A binder for the DUF2470 domain-containing protein from Prochlorococcaceae faced a chemically mixed site. Methionine, leucine and valine side chains offered a greasy surface, while the histidines, carboxylates and arginines around them could not be buried without giving up water.

Target sequence: MSADPLTAAVSERICKHMNDDHADAVLSYARHYGGIQQADQARMLAIHPDAMELEVDGATIRVPFDHTLGDSEDAHRTLVAMLRALPGPA

Starting sequence of the 79-residue helical minibinder: SQTAREIMLAASFLEFDGESAGLDDPEVKRKLRILKRWIRRLRRLERRGRRRRWARLFRRFMRLFREVMRLIERLRRAQ

Here is the predicted structure of the unmutated complex.
Amino acid sequence: MSADPLTAAVSERICKHMNDDHADAVLSYARHYGGIQQADQARMLAIHPDAMELEVDGATIRVPFDHTLGDSEDAHRTLVAMLRALPGPA
Amino acid sequence: SQTAREIMLAASFLEFDGESAGLDDPEVKRKLRILKRWIRRLRRLERRGRRRRWARLFRRFMRLFREVMRLIERLRRAQ
């Protein structure tokens, strides 16, 4: 109830965090949800209530969420859930 | 592994969500900073192929992460 709204500033903080410390997760999102299985690198450019924007090998793609994000905590839960949902080898 | 990546991401967001009642506690904050440093170190070990060192640090990370989660839960119940 006191979570921050998903503003441009919050989006920038999330993107920086993901790119700095969780680039492997961003790449997995690009490969699986973005459909670019052979992507070599990806960066998160923005996170909006309806989708995130990724830069993948120089091109921008949009990965929609399965719901509208309500706040920053929903964005975090959603990013974790999307990582959990990946098919995967250990 | 994928489970490890998920856990590290979830742990990193605890620090990011600093307004929750349990995250204002000085001991919780201190431990979350340690976890953040260990996530960065785990990433370096993984890139360098240091699997044994990675596994040892990850066990320490998991122990501390579980301790932090228990502490947060206790603090939330005290509200």

All structures and effects described here were computed, and none was confirmed by experiment.

## R5V + R43S

The computed best guess was that R5V + R43S left binding about unchanged. Both binder arginines, on the first and second helices respectively, had formed salt bridges with target Asp24. Val5 instead packed against target Asp24 and Ala25, while Ser43 only grazed target Asp21. The bridges thus appeared dispensable or compensated, and the starting design was kept.

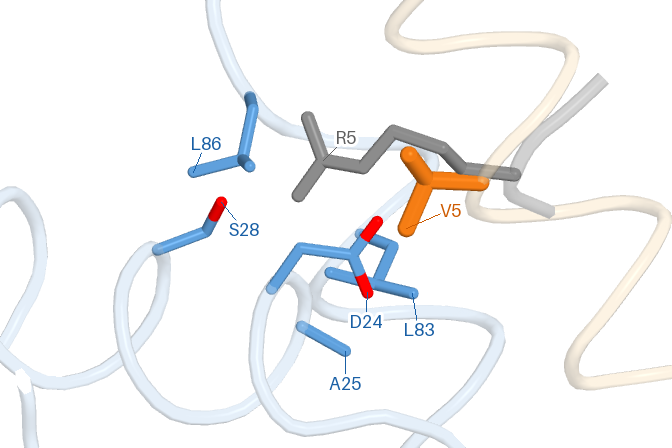
R5V is shown with target Asp24, Ala25, Ser28 and Leu83, the old side chain in gray, the new in orange and target residues in blue. Only one of the repeated predictions is pictured each time, with dashes for its possible hydrogen bonds; the text counts only contacts that most of the models share.

## R5V + F13L + D17Y

With R5V + F13L + D17Y applied, predicted binding was greatly reduced, and no reliable complex emerged. On the binder's first helix, Phe13 had lain against target His17, Met18, His76, Leu79 and Val80, and Asp17 had hydrogen-bonded to target His76. Since Val5 had been tolerated, suspicion fell on the other two mutations.

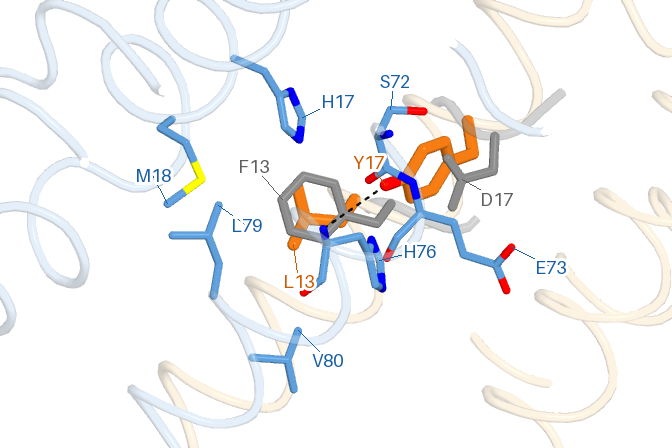
F13L and D17Y are shown with target His17, Met18, Glu73, His76 and Val80.

## F13G + I39W + R43A

Per the model, F13G + I39W + R43A probably lowered affinity sharply. No arrangement could be assigned with confidence. Glycine removed the binder's Phe13 ring and is a poor helix former, a plausible double penalty. A bulky tryptophan at position 39, which had only brushed target His22, or the loss of binder Arg43 could also have contributed.

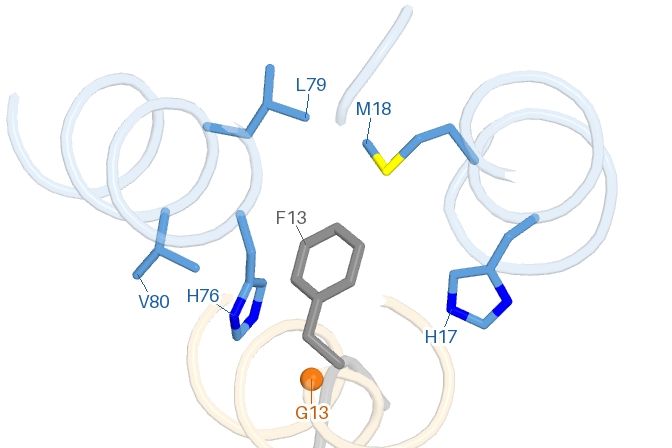
F13G is shown with target His17, Met18, His76, Leu79 and Val80.

## R5M + F16E + D17Y

The prediction for R5M + F16E + D17Y was, in short, better binding. Binder Met5 exchanged arginine's polar bonds for packing on target Asp24 and Ala25, and still reached target Leu83. Binder Glu16 formed a salt bridge with target Arg13, against which phenylalanine had merely packed. Binder Tyr17 rested on target Glu73, removing a close pair of negative charges.

The credit could not be divided, but this became the best design so far. Its tolerance of Tyr17 also made F13L the likelier cause of the earlier loss.

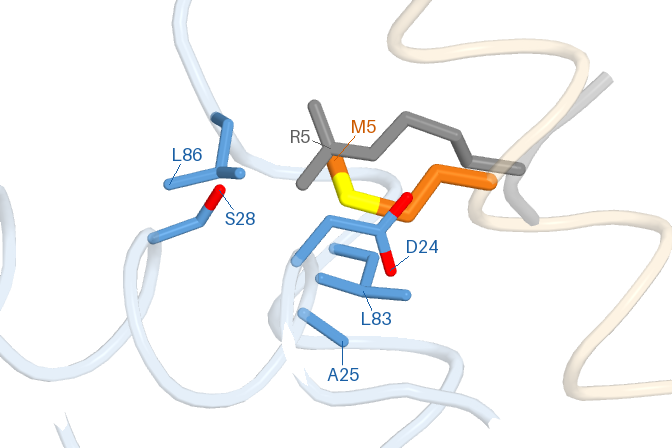
R5M is shown with target Asp24, Ala25, Ser28, Leu83 and Leu86.

## L9F + I39E

The computed effect of L9F + I39E on binding was strongly negative, leaving the docking uncertain. Binder Leu9, on the first helix, had nestled among target Met18, His22, Leu79, Val80 and Leu83. A rigid ring may not have fitted there, although the new charge at binder position 39 was not ruled out.

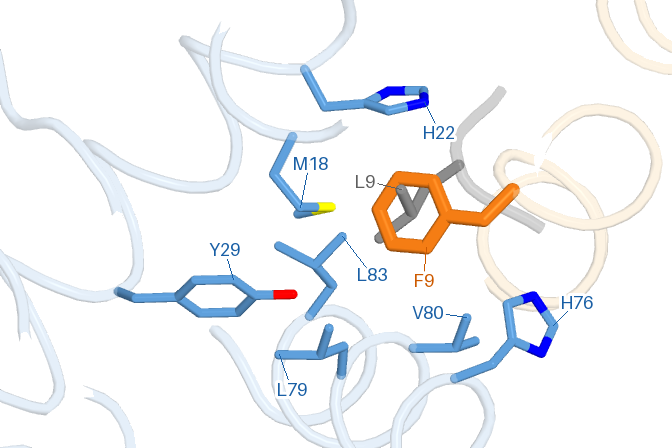
L9F is shown with target Met18, His22, Leu79, Val80 and Leu83.

## S12E + G22W

With S12E + G22W, the modelled complex seemed far more loosely bound and had no dependable geometry. The small hydroxyl of binder Ser12 had hydrogen-bonded to target His17 and His22, a spacing that glutamate might overshoot. Binder Gly22 had no steady target contact, but tryptophan could have strained its loop.

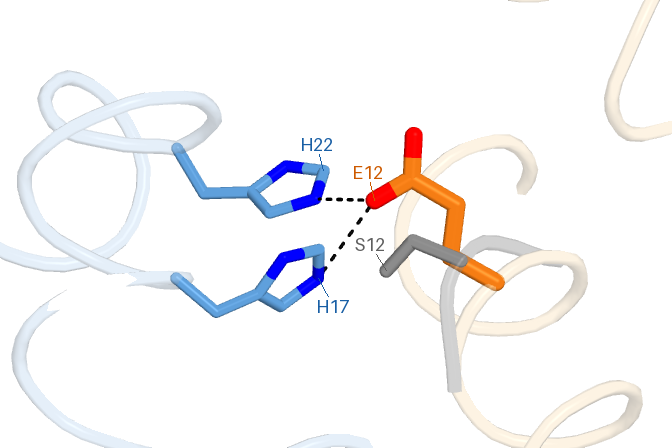
S12E is shown with target His17 and His22.

## Q2H + L23Q

Q2H + L23Q was expected to leave binding much the same. At the start of the binder's first helix, Gln2 had hydrogen-bonded to the backbone of target Leu83, Arg84 and Leu86. Histidine kept the Leu83 bond and reached target Gly88, Pro89 and Ala90, while binder loop position 23 stayed out of contact. The binder's Glu16 salt bridge disappeared, perhaps offsetting any gain, and the mutant was not adopted.

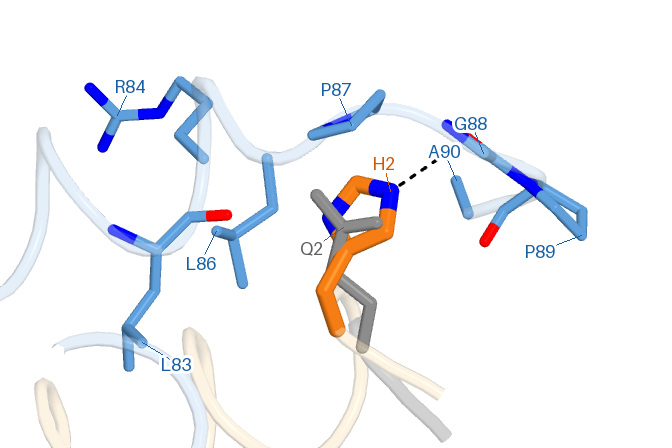
Q2H is shown with target Leu83, Leu86, Gly88, Pro89 and Ala90.

## Q2S + L9A + S12D

After Q2S + L9A + S12D, modelled binding was severely reduced, with no credible placement of the binder. Serine shortened the reach of binder position 2, alanine probably left a cavity at position 9, and aspartate replaced the neutral hydroxyl of Ser12 with a charge. Any of these might have sufficed.

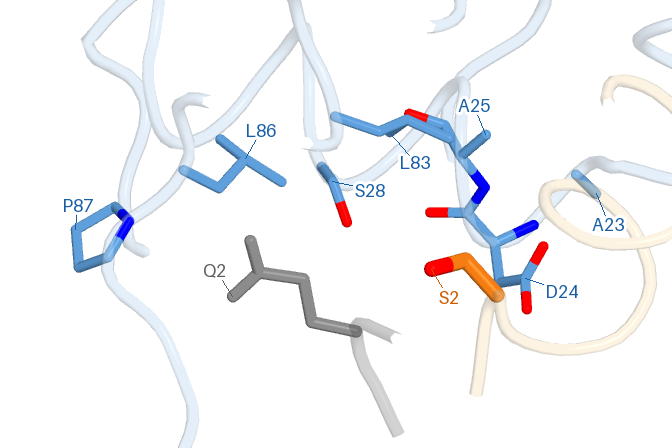
Q2S, laid onto the earlier design's pose, is shown with target Asp24, Leu83, Leu86 and Pro87.

## M5S + L9F + F13L

According to the model, M5S + L9F + F13L probably cut affinity steeply, and the interface was unresolved. The binder's Leu9 and Phe13 effectively swapped places while Met5 lost its nonpolar length. Keeping the same combined bulk at positions 9 and 13 was not enough, suggesting that shape mattered, though Ser5 confounded the comparison.

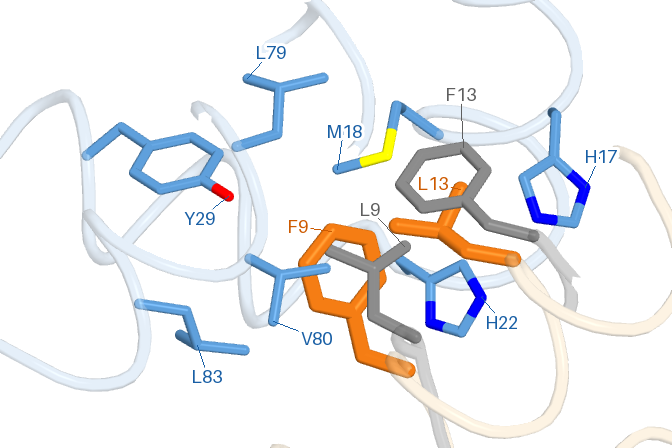
L9F and F13L are shown with target His17, Met18, His22, Val80 and Leu83.

## T3S + L32I + R43K

For T3S + L32I + R43K, the computed verdict was likely better binding. Only binder position 43 steadily touched the target: lysine gave up arginine's hydrogen bond to the target Asp21 backbone, but kept the salt bridge to target Asp24 and packed against it. Elsewhere, binder Glu6 gained target Val80, binder Ser20 hydrogen-bonded to target Glu73, and binder Phe13 left target Leu79. A small reseating may have helped, and all three mutations were carried forward.

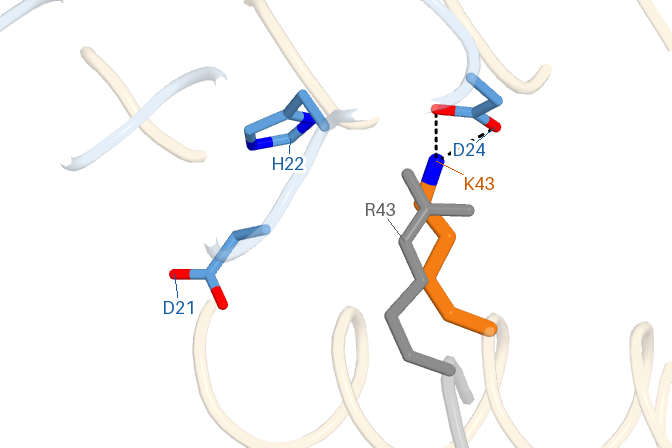
R43K is shown with target Asp21, His22 and Asp24.

## Q2L + E6Q + Y17I

The predicted effect of Q2L + E6Q + Y17I was heavily negative, and no trustworthy complex formed. Leucine could not reproduce the backbone hydrogen bonds of binder Gln2, and glutamine lacked the charge that paired binder Glu6 with target Arg84. The tyrosine that had rested on target Glu73 also went, so the cause remained ambiguous.

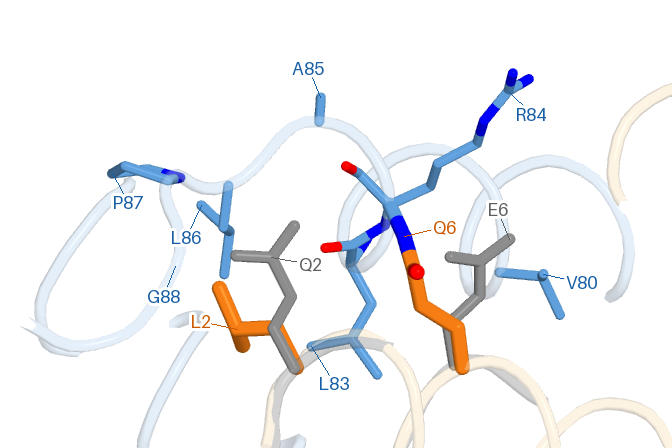
Q2L and E6Q are shown with target Val80, Leu83, Arg84 and Leu86.

## A21L + M69E

With A21L + M69E, the predicted complex seemed more tightly bound. Neither binder position, on the first and third helices, steadily touched the target before or after. Binder Ser20 merely switched from hydrogen bonding to packing on target Glu73. The contacts did not explain the gain, but this mutant became the best design so far.

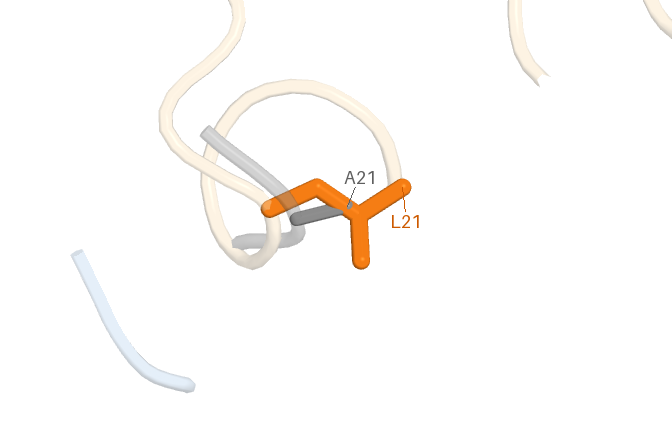
A21L is shown, with no target residue close enough to be drawn.

## A10P + F13K + E16K

The expectation for A10P + F13K + E16K was much weaker binding, with no well-defined interface. Proline probably disrupted the helix where binder Ala10 had met target Val80. One lysine brought charge to the nonpolar seat of binder Phe13, and the other turned binder Glu16's attraction to target Arg13 into likely repulsion.

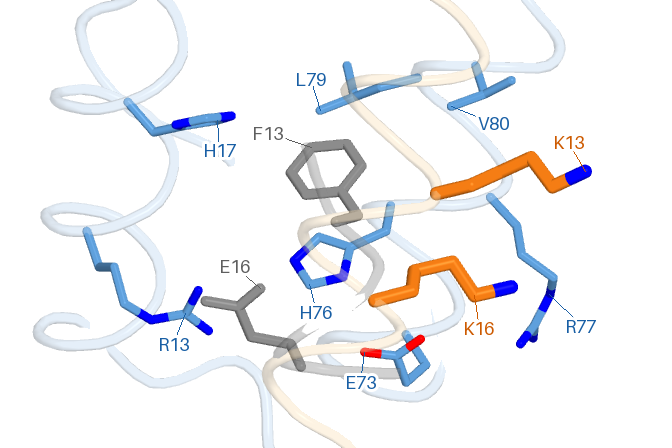
F13K and E16K, laid onto the earlier design's pose, are shown with target Arg13, His17, His76 and Val80.

## Q2M + E19M + K43R

Once Q2M + E19M + K43R was applied, computed binding was much reduced, although a complex could still be modelled. Binder Met2 lost glutamine's packing on target Leu86 and Gly88, Met19 found no steady partner, and Arg43 only skimmed target Asp24 where lysine had formed a salt bridge. Binder Ser20 also let go, suggesting that the interface had loosened around its edges.

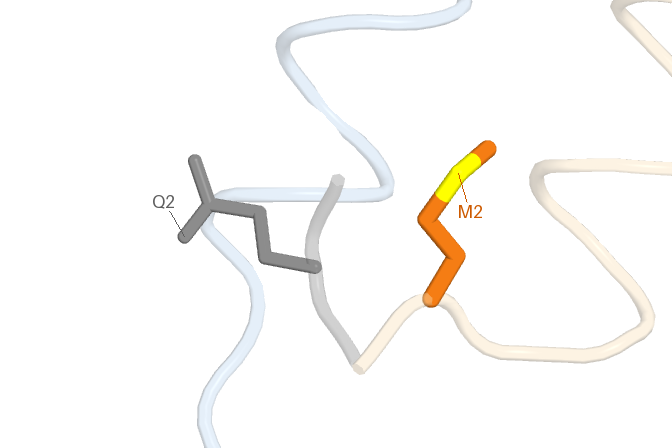
Q2M is shown with the old binder laid onto the new pose and no target residue close enough to be drawn.

## A10G + Y17H + R40Y

By the model's estimate, A10G + Y17H + R40Y lowered affinity drastically, leaving the binder's position in doubt. Binder Tyr17 had by then only brushed target Glu73. The likelier costs were the loss of binder Ala10's helix-favoring methyl beside target Val80, or of binder Arg40 beside acidic target Asp21.

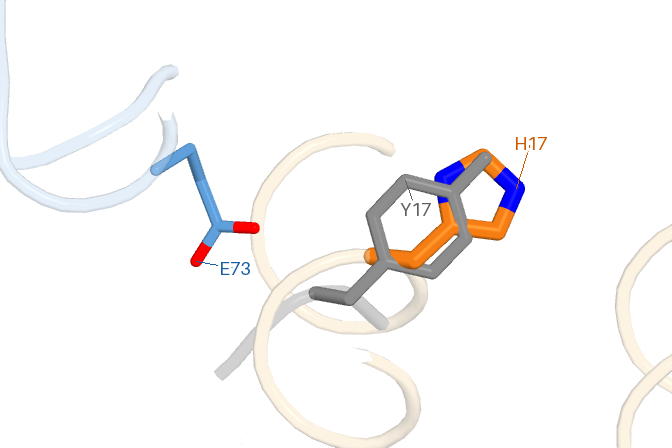
Y17H, laid onto the earlier design's pose, is shown with target Glu73.

## E6I + S12I

In brief, E6I + S12I gave far worse predicted binding and no convincing docking. Isoleucine could supply neither binder Glu6's salt bridge to target Arg84 nor binder Ser12's hydrogen bonds to target His17 and His22. Those polar partners may have been left unsatisfied.

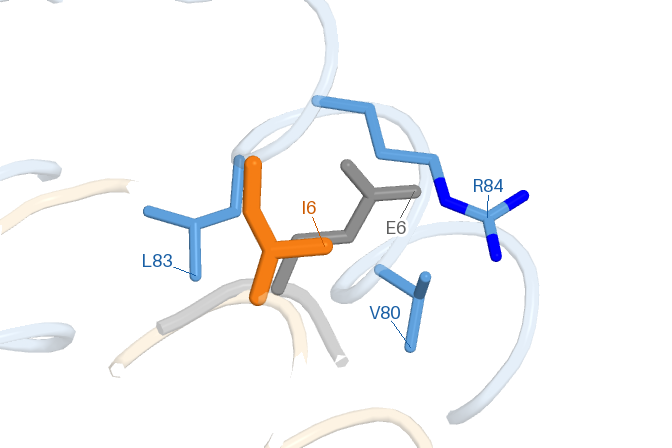
E6I is shown with target Val80, Leu83 and Arg84.

## L9V + Y17K + S20E

The modelled effect of L9V + Y17K + S20E was strongly negative. The shorter binder Val9 still touched target Met18, His22 and Leu83 but lost Leu79 and Val80. Binder Lys17 made little contact, and binder Glu20 hydrogen-bonded to target Ser72 but approached the like charge of target Asp4. Binder Ser12 and Phe13 both left target His17, and Phe13's new nonpolar contacts apparently did not compensate.

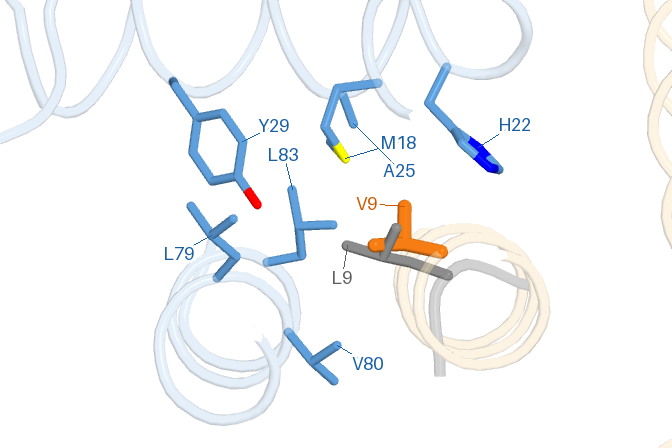
L9V is shown with target Met18, His22, Leu79, Val80 and Leu83.

## M5R + S12H + E16N

With M5R + S12H + E16N, the computed complex seemed far looser and could not be placed reliably. Arg5 had been compatible with the starting interface, so it was the weaker suspect. Histidine at binder position 12 may have crowded target His17 and His22, while neutral Asn16 could not form the salt bridge to target Arg13.

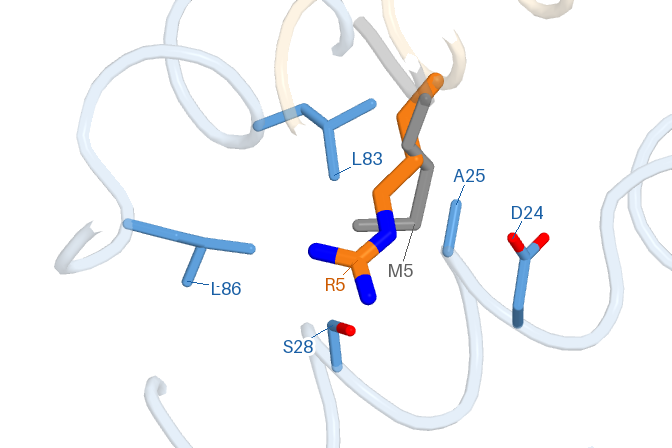
M5R is shown with target Asp24, Ala25, Ser28, Leu83 and Leu86.

## L9F + E16R + R40L

The model suggested that L9F + E16R + R40L weakened binding greatly, and offered no secure arrangement. Phenylalanine again enlarged binder position 9, binder Arg16 would have faced target Arg13, and binder Leu40 removed a positive charge beside target Asp21. Crowding and poorer charge matching were both plausible.

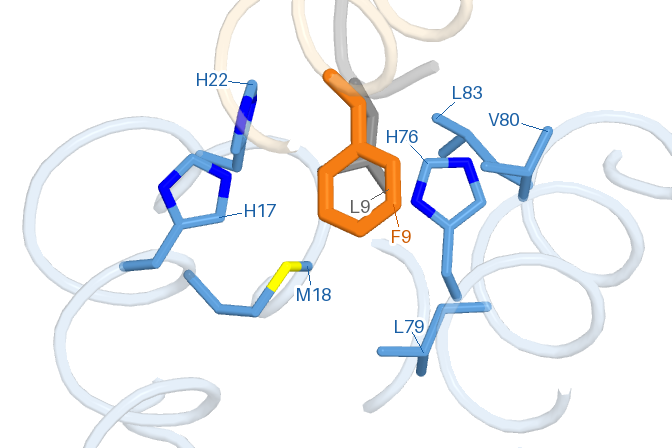
L9F is shown with target Met18, His22, Leu79, Val80 and Leu83.

## What the predictions favored

The best design overall carried T3S + R5M + F16E + D17Y + A21L + L32I + R43K + M69E. It had a confidently modelled interface and far better predicted binding than the start.

Final sequence: SQSAMEIMLAASFLEEYGESLGLDDPEVKRKIRILKRWIRRLKRLERRGRRRRWARLFRRFMRLFREVERLIERLRRAQ

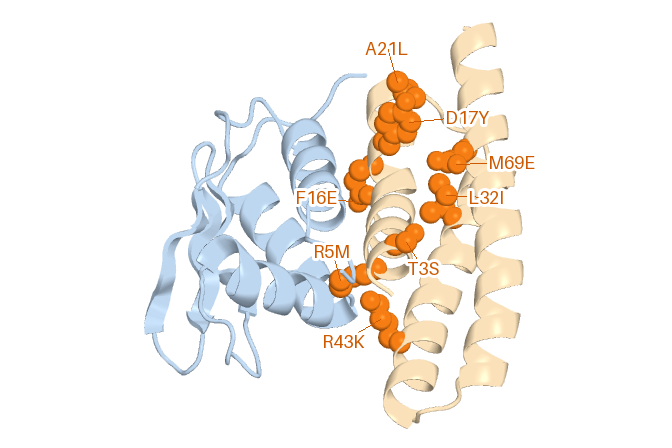
The final complex is shown with the target in pale blue, the binder in pale orange and side chains that differ from the start as orange spheres.

The binder's first helix carried most of the interface. At its center, the predictions favored Leu9 against target Met18, Leu79, Val80 and Leu83, a small Ala10 against target Val80, Ser12 bonded to target His17 and His22, and aromatic Phe13 against target His17, His76 and Val80. Every mutant altering one of these fared far worse, although always with other mutations present.

Around that center, the predictions favored complementary charges: binder Glu6 with target Arg84, Glu16 with target Arg13, and Lys43 with target Asp24, with binder Arg40 lying beside target Asp21. Binder position 5 accepted nonpolar packing, with methionine in the best design, and position 2 suited polar glutamine or histidine. They argued against resizing the central side chains, placing glycine or proline in the binding helix, replacing its polar contacts at positions 2, 6 and 12 with nonpolar groups, and setting like charges face to face.